# Side-chain swaps in a minibinder against Death on curing protein

The target is Death on curing protein from Salinicoccus: MKYLSEQEIIKINRYVIHKYSPSEPVGVIHSTALNMIVETPKQNVFGKELYPGVIEKSAFIFKSIIQKHVFINGNKRTAFLALNMFLNMNGYKLNVDKVEAVSFTVKVATESLTDKEINTWIGTHTEKMI

The starting binder is a 79-residue minibinder: DDEDDEDDEELDEEELQGMLKILKKLEEIFKYMDGDGDGDDDDSDSDITLEELKELVKSSGFMKKYLRNQYRYYKRKQQ

Modelled complex:
Amino acid sequence: MKYLSEQEIIKINRYVIHKYSPSEPVGVIHSTALNMIVETPKQNVFGKELYPGVIEKSAFIFKSIIQKHVFINGNKRTAFLALNMFLNMNGYKLNVDKVEAVSFTVKVATESLTDKEINTWIGTHTEKMI
Amino acid sequence: DDEDDEDDEELDEEELQGMLKILKKLEEIFKYMDGDGDGDDDDSDSDITLEELKELVKSSGFMKKYLRNQYRYYKRKQQ
């Protein structure tokens, strides 16, 4: 299992802001949340993985960047790219059109979706690359 | 040796153009996520160029790997 670092997620955020909204401020608001996003997917509790698969780990990373408001700006864009990169690092591809990607990402930000709903959506749109 | 360093030596134009297309598609998605939501504002002034892609892959190994893997997958699926 390959994981994103805090610095990689920060670089993703800088990229999406500097490229697509360069007048917006860049920065981490909640550094503790960012640390938890990187570390929590690695955790075992009572000898069991807290998030036992690539889909569950990717869903946690995706929703947490959005809902914990890790960055001043670009949380949705950062979360979506981080999701794609995490899946890709682990041999998967998210295959979703732009309308569906935007619609679901906004839902994660604005609605109280369950972990099951997010896991199902990612799983439905994920395919094995290798 | 480091198989990831081989890309600097190749300078494969086809691969770079394919990676550029993949990144441009991501940029279309990003315009609608944090923008005004209508998506009719033309921020295409910020469209990524080939030179910007080259700088990105030089400065960010994980972005290079991501885009290269996506291009290689797309190329295989065409067959």

The site is mostly helical. Target residues Y15, Y20, F80, L81, M85 and V102 offer aromatic and aliphatic surface, alongside the positively charged K19, K76, R77 and K98. All structures and outcomes here are computed predictions, not laboratory measurements. Each design makes one or more swaps in the template, the best binder so far, and is compared with it.

## 1. F30L, M33L, S59N, Y66H

With F30L, M33L, S59N and Y66H, predicted affinity is about unchanged, and the template stays. Both leucines pack against target R77 and F80, suggesting that this patch accepts other sizeable hydrophobic residues. Binder H66 keeps the tyrosine's partners and adds a hydrogen bond to target N88, while position 59 stays off the interface.

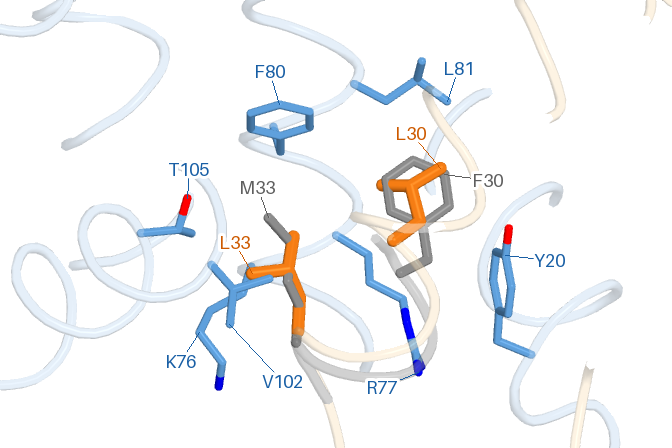
F30L and M33L near target R77, F80 and V102, with old side chains gray, new ones orange and target residues blue. Here and below, any dashes link polar atoms that lie close in one sampled model; the description keeps to bonds found in a majority of the models.

## 2. E27D, D43Y

E27D and D43Y give higher predicted affinity, and both enter the template. In helix 1, the shorter D27 keeps the hydrogen bond to target Y20 but loses the one to Y15, and the backbone of binder F30 gains one to target R77. Loop position 43 has no stable contact before or after. The contacts do not clearly explain the gain.

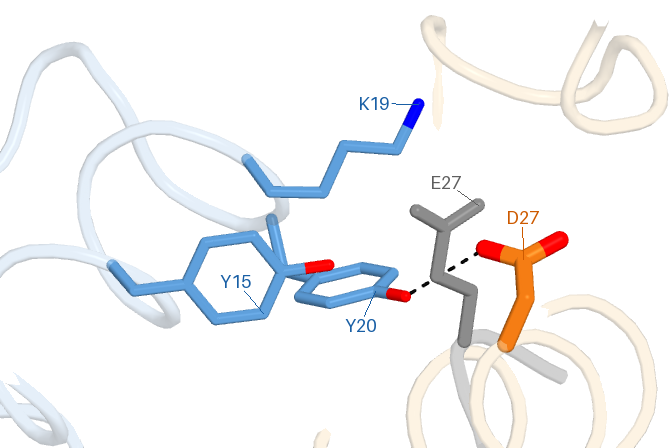
E27D beside target Y15, K19 and Y20.

## 3. E28R

E28R leaves predicted affinity much the same and is not kept. The helix 1 glutamate forms a salt bridge with target K98, which the arginine only grazes. That bridge therefore seems to contribute little.

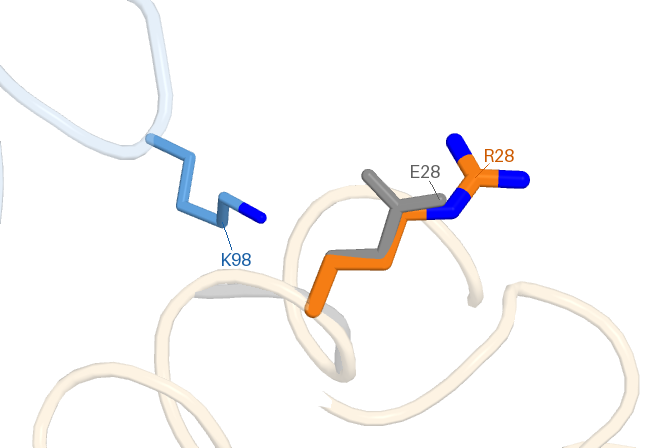
E28R beside target K98.

## 4. M63I

Predicted affinity is lower with M63I. Both side chains rest against target M85 from helix 3, but binder F30 loses its backbone hydrogen bond to target R77, and binder K31 leaves target Y20. The branched isoleucine may seat the binder less well than flexible methionine.

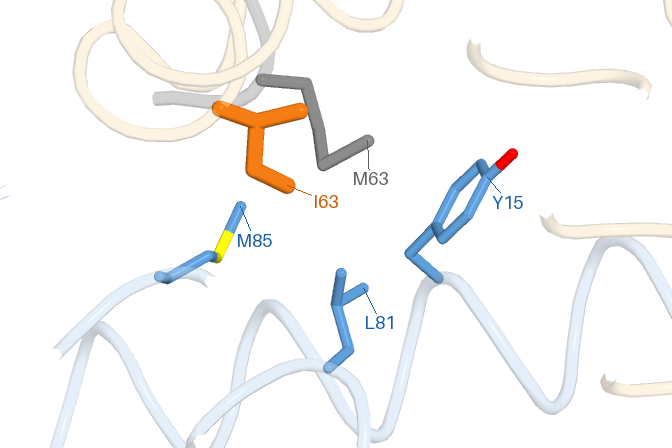
M63I near target Y15, L81 and M85.

## 5. I29V, K77E

Together, I29V and K77E lower predicted affinity. Valine, one carbon smaller, still meets target F80 and K98 but no longer reaches A101. In helix 3, the charge reversal removes binder K77's salt bridge with target E127. Either loss could be responsible.

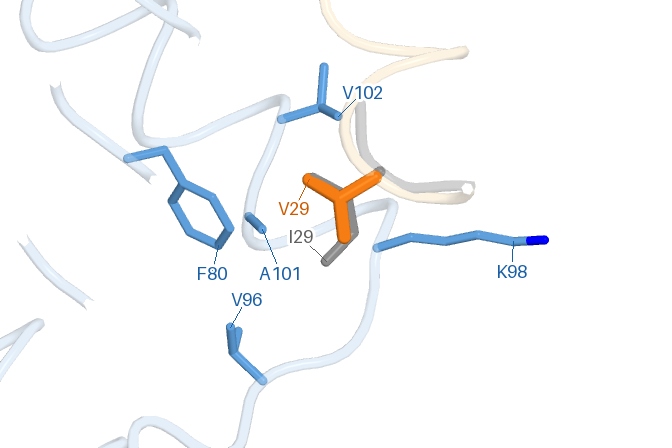
I29V near target F80, K98 and A101.

## 6. E3D, I29L, M33V, D34E

The design carrying E3D, I29L, M33V and D34E has much lower predicted affinity. Binder L29 loses target A101, and in the following loop the short V33 loses target F80 and T105. Binder E34 lacks the aspartate's salt bridge with target R77, while position 3 stays off the interface. Thinner packing and the missing bridge plausibly add up.

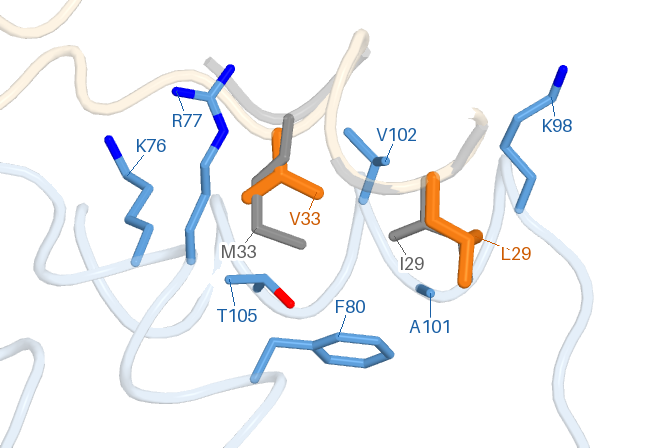
M33V and I29L near target R77, F80, A101 and T105.

## 7. F62L

F62L raises predicted affinity and joins the template. This helix 3 leucine keeps the ring's contacts with target E8, I12 and M85 and also reaches L4. A smaller aliphatic side chain apparently fits this mostly hydrophobic patch better. The gain comes despite the loss of binder E28's salt bridge with target K98.

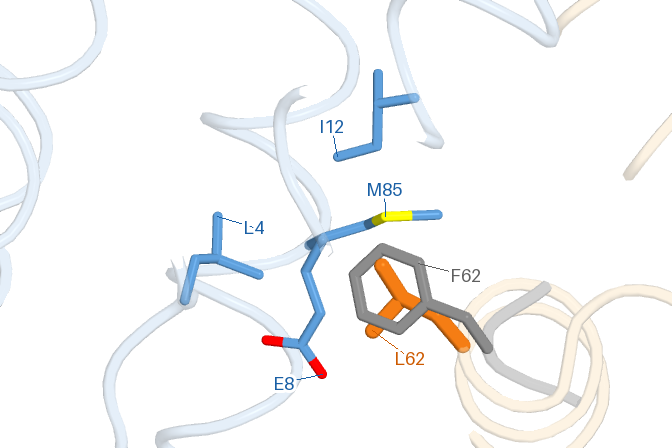
F62L among target L4, E8, I12 and M85.

## 8. L23P, Y66E

After L23P and Y66E, predicted affinity is much lower, and the binder cannot be placed reliably. In the template, L23 only brushes target Y15, while Y66 lies against target N84, M85 and N88. Proline probably disrupts helix 1, and glutamate puts a charge where a ring packs, but there are no dependable new contacts to support either explanation.

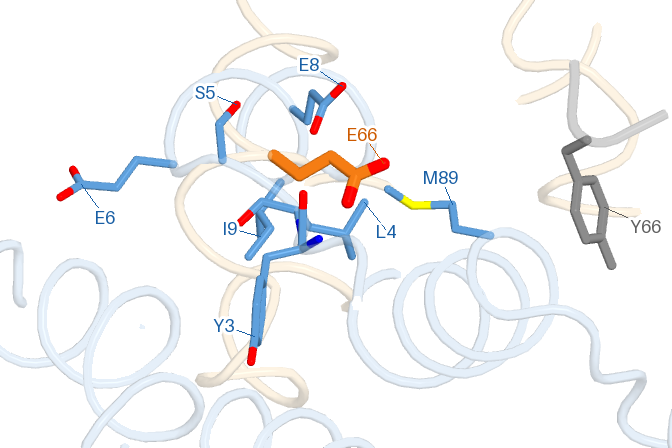
Y66E overlaid on the template's pose, with target L4, E8 and M89.

## 9. M63F

M63F yields lower predicted affinity. The ring keeps target M85 and adds I12, Y15 and L81, while binder K31 loses target Y20. Broader contact need not mean a better fit. Since isoleucine also does worse, this position may prefer a slender, flexible chain.

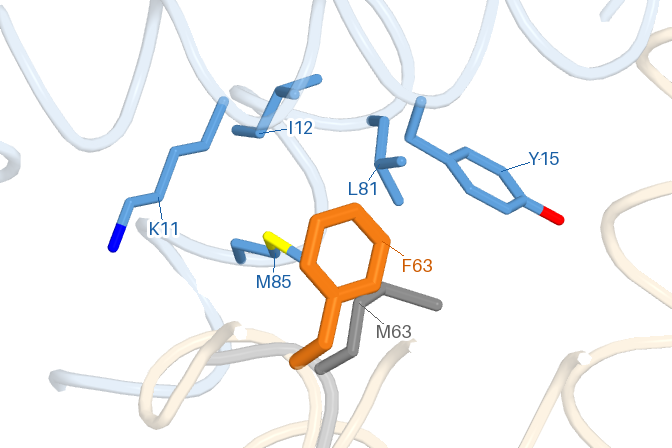
M63F among target I12, Y15, L81 and M85.

## 10. I48V, Y74F

Predicted affinity holds roughly steady with I48V and Y74F, so neither is kept. The shorter loop residue V48 scarcely reaches target K19, and binder F74 loses the tyrosine's hydrogen bond and packing with target K93. These contacts appear dispensable.

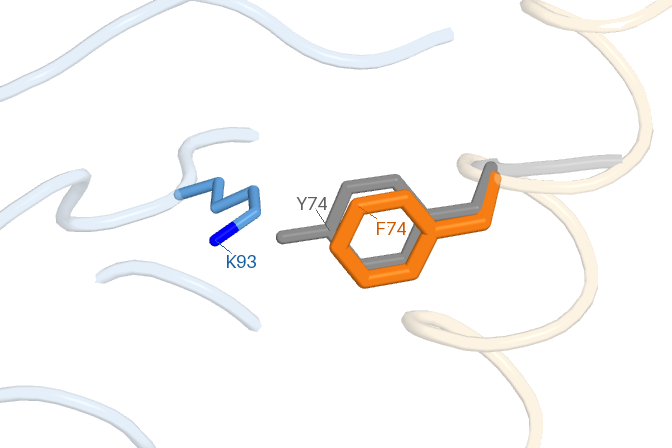
Y74F beside target K93.

## 11. F30D, L56V

F30D with L56V makes predicted affinity much lower. Binder F30 nestles among target Y20, R77, F80 and L81, whereas aspartate loses the aromatic partners and sets a charge against L81. In helix 2, V56 still touches target Y15. F30D is thus the likelier cause, though it is not tested alone.

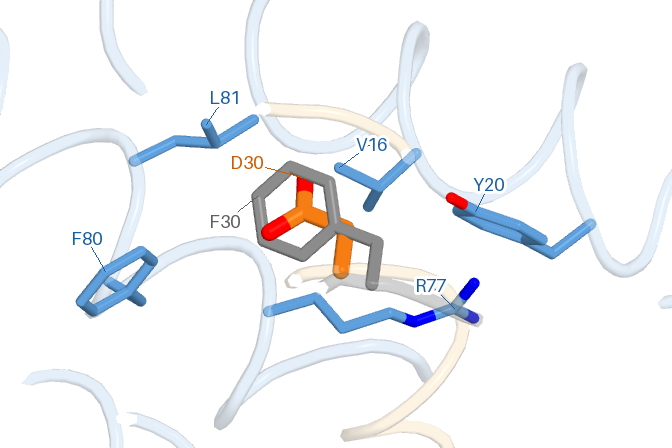
F30D among target Y20, R77, F80 and L81.

## 12. K31M, L56T, Y66V, R76S

Combining K31M, L56T, Y66V and R76S gives lower predicted affinity. Binder M31 and T56 retain target Y20 and Y15, respectively, and S76 gives up only a faint touch on target I130. The small V66 loses target N84, and binder L62 shifts from target L4 and I12 to M89. Looser helix 3 packing may account for the drop.

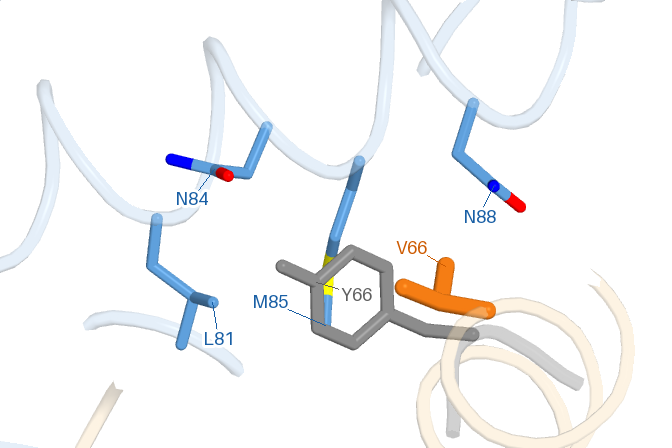
Y66V near target N84, M85 and N88.

## 13. L26W, Y32N, E52Q, K77E

With L26W, Y32N, E52Q and K77E, predicted affinity is far lower. Binder L26 packs against target F80 and L81, but tryptophan, perhaps too bulky, makes only glancing contacts. Binder N32 keeps target V102 but loses K98 and V99. The swaps at 52 and 77 remove salt bridges with target K19 and E127, so the cost may be shared.

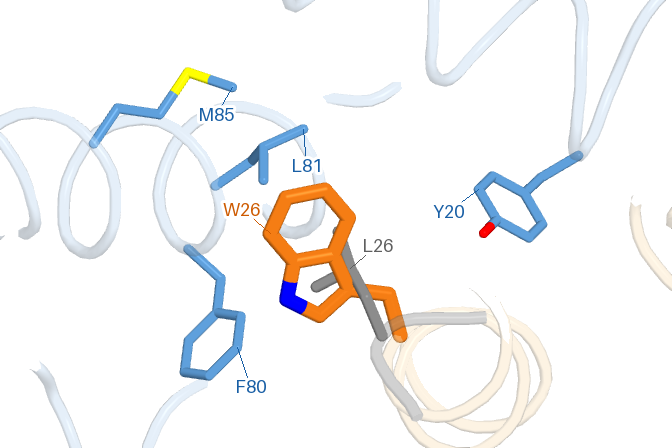
L26W near target Y20, F80 and L81.

## 14. F30D, M33E, Y74Q, R76W

F30D, M33E, Y74Q and R76W produce much lower predicted affinity, and the binder's position becomes uncertain. In the template, F30 and M33 cover target F80 and its neighbors, where burying carboxylates would probably be costly even beside target R77. The swaps at 74 and 76, which face target K93 and I130 in the template, may also contribute.

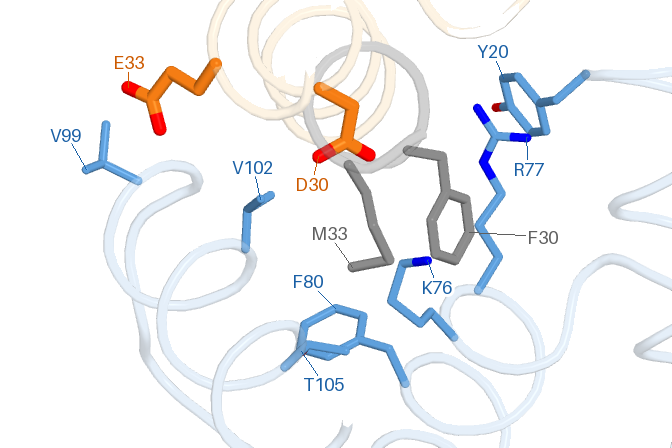
F30D and M33E overlaid on the template's pose, with target R77, F80 and V102.

## 15. I29E, Y32W, I48N, M63V

For I29E, Y32W, I48N and M63V, the result is far lower predicted affinity. Binder E29 loses target A101 and brings a charge against F80, while binder W32 loses target V99 and V102. Binder N48 trades packing for a hydrogen bond to target K19, and V63 still meets target M85. Weakened hydrophobic packing along helix 1 is a plausible cause, as is branching at 63.

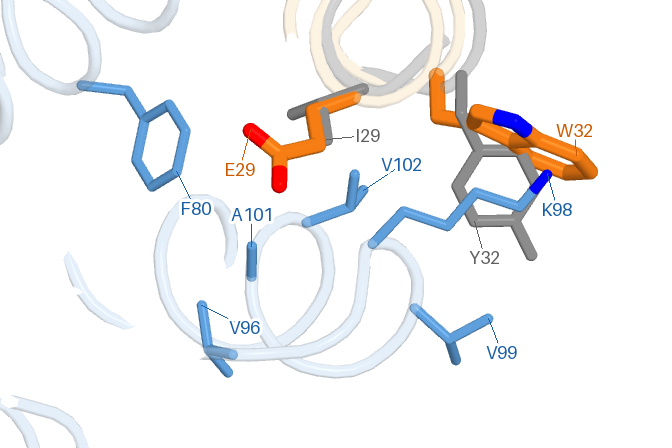
I29E and Y32W near target F80, K98, A101 and V102.

## 16. D40K, N69R, Y73H, Y74E

With D40K, N69R, Y73H and Y74E, predicted affinity is higher, and all four enter the template. Loop position 40, previously unengaged, forms a salt bridge with target E24, and binder E74 replaces a hydrogen bond to target K93 with a salt bridge. Binder R69 adds packing on target N88, and binder H73 keeps the hydrogen bond to target E127 while adding one to the I130 backbone. Together these appear to outweigh the like charges that bring binder R69 near target K2 and binder E74 near target E127.

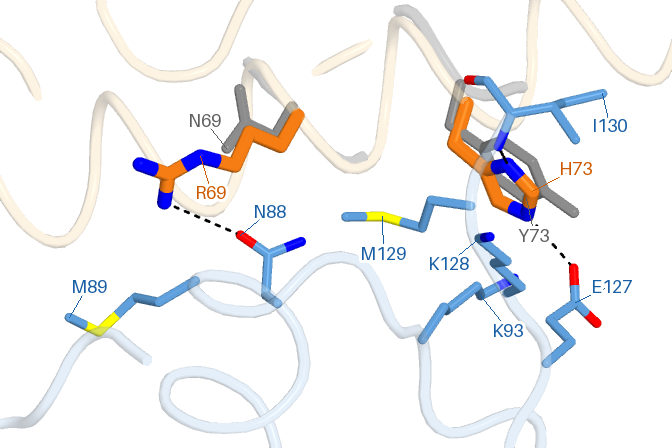
Y73H and N69R near target N88, E127, M129 and I130.

## The resulting binder

Design 16 is the best overall, with much higher predicted affinity than the start. It carries E27D, D40K, D43Y, F62L, N69R, Y73H and Y74E.

Its sequence is: DDEDDEDDEELDEEELQGMLKILKKLDEIFKYMDGDGDGKDDYSDSDITLEELKELVKSSGLMKKYLRRQYRHEKRKQQ

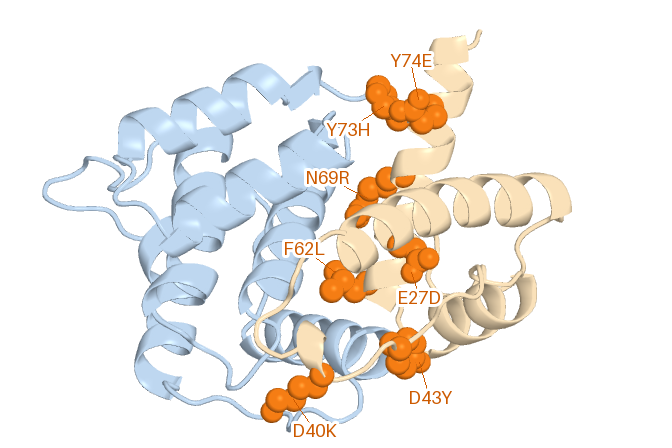
The final complex, with the target pale blue, the binder pale orange and side chains that differ from the start as orange spheres.

## What the target wants from a binder

The predictions favor a hydrophobic core of binder L26, I29, F30 and M33 around target F80, with binder Y32 covering target V99 and V102. Leucines at 30 and 33 are tolerated in combination. In helix 3, single swaps favor leucine over phenylalanine at 62 and methionine over isoleucine or phenylalanine at 63. Position 66 seems to suit a ring, either tyrosine or histidine.

Around this core, the predictions favor complementary polar partners: binder D27 for target Y20, K40 for target E24, E52 for target K19, E74 for target K93, and H73 and K77 for target E127. All of these are tested only in groups, and not every salt bridge matters, as binder E28 suggests.

The designs with lower predicted affinity point to what to avoid in the binder: acidic residues at 29, 30, 33 or 66, shortened core side chains, tryptophan at 26 or 32, and proline within helix 1.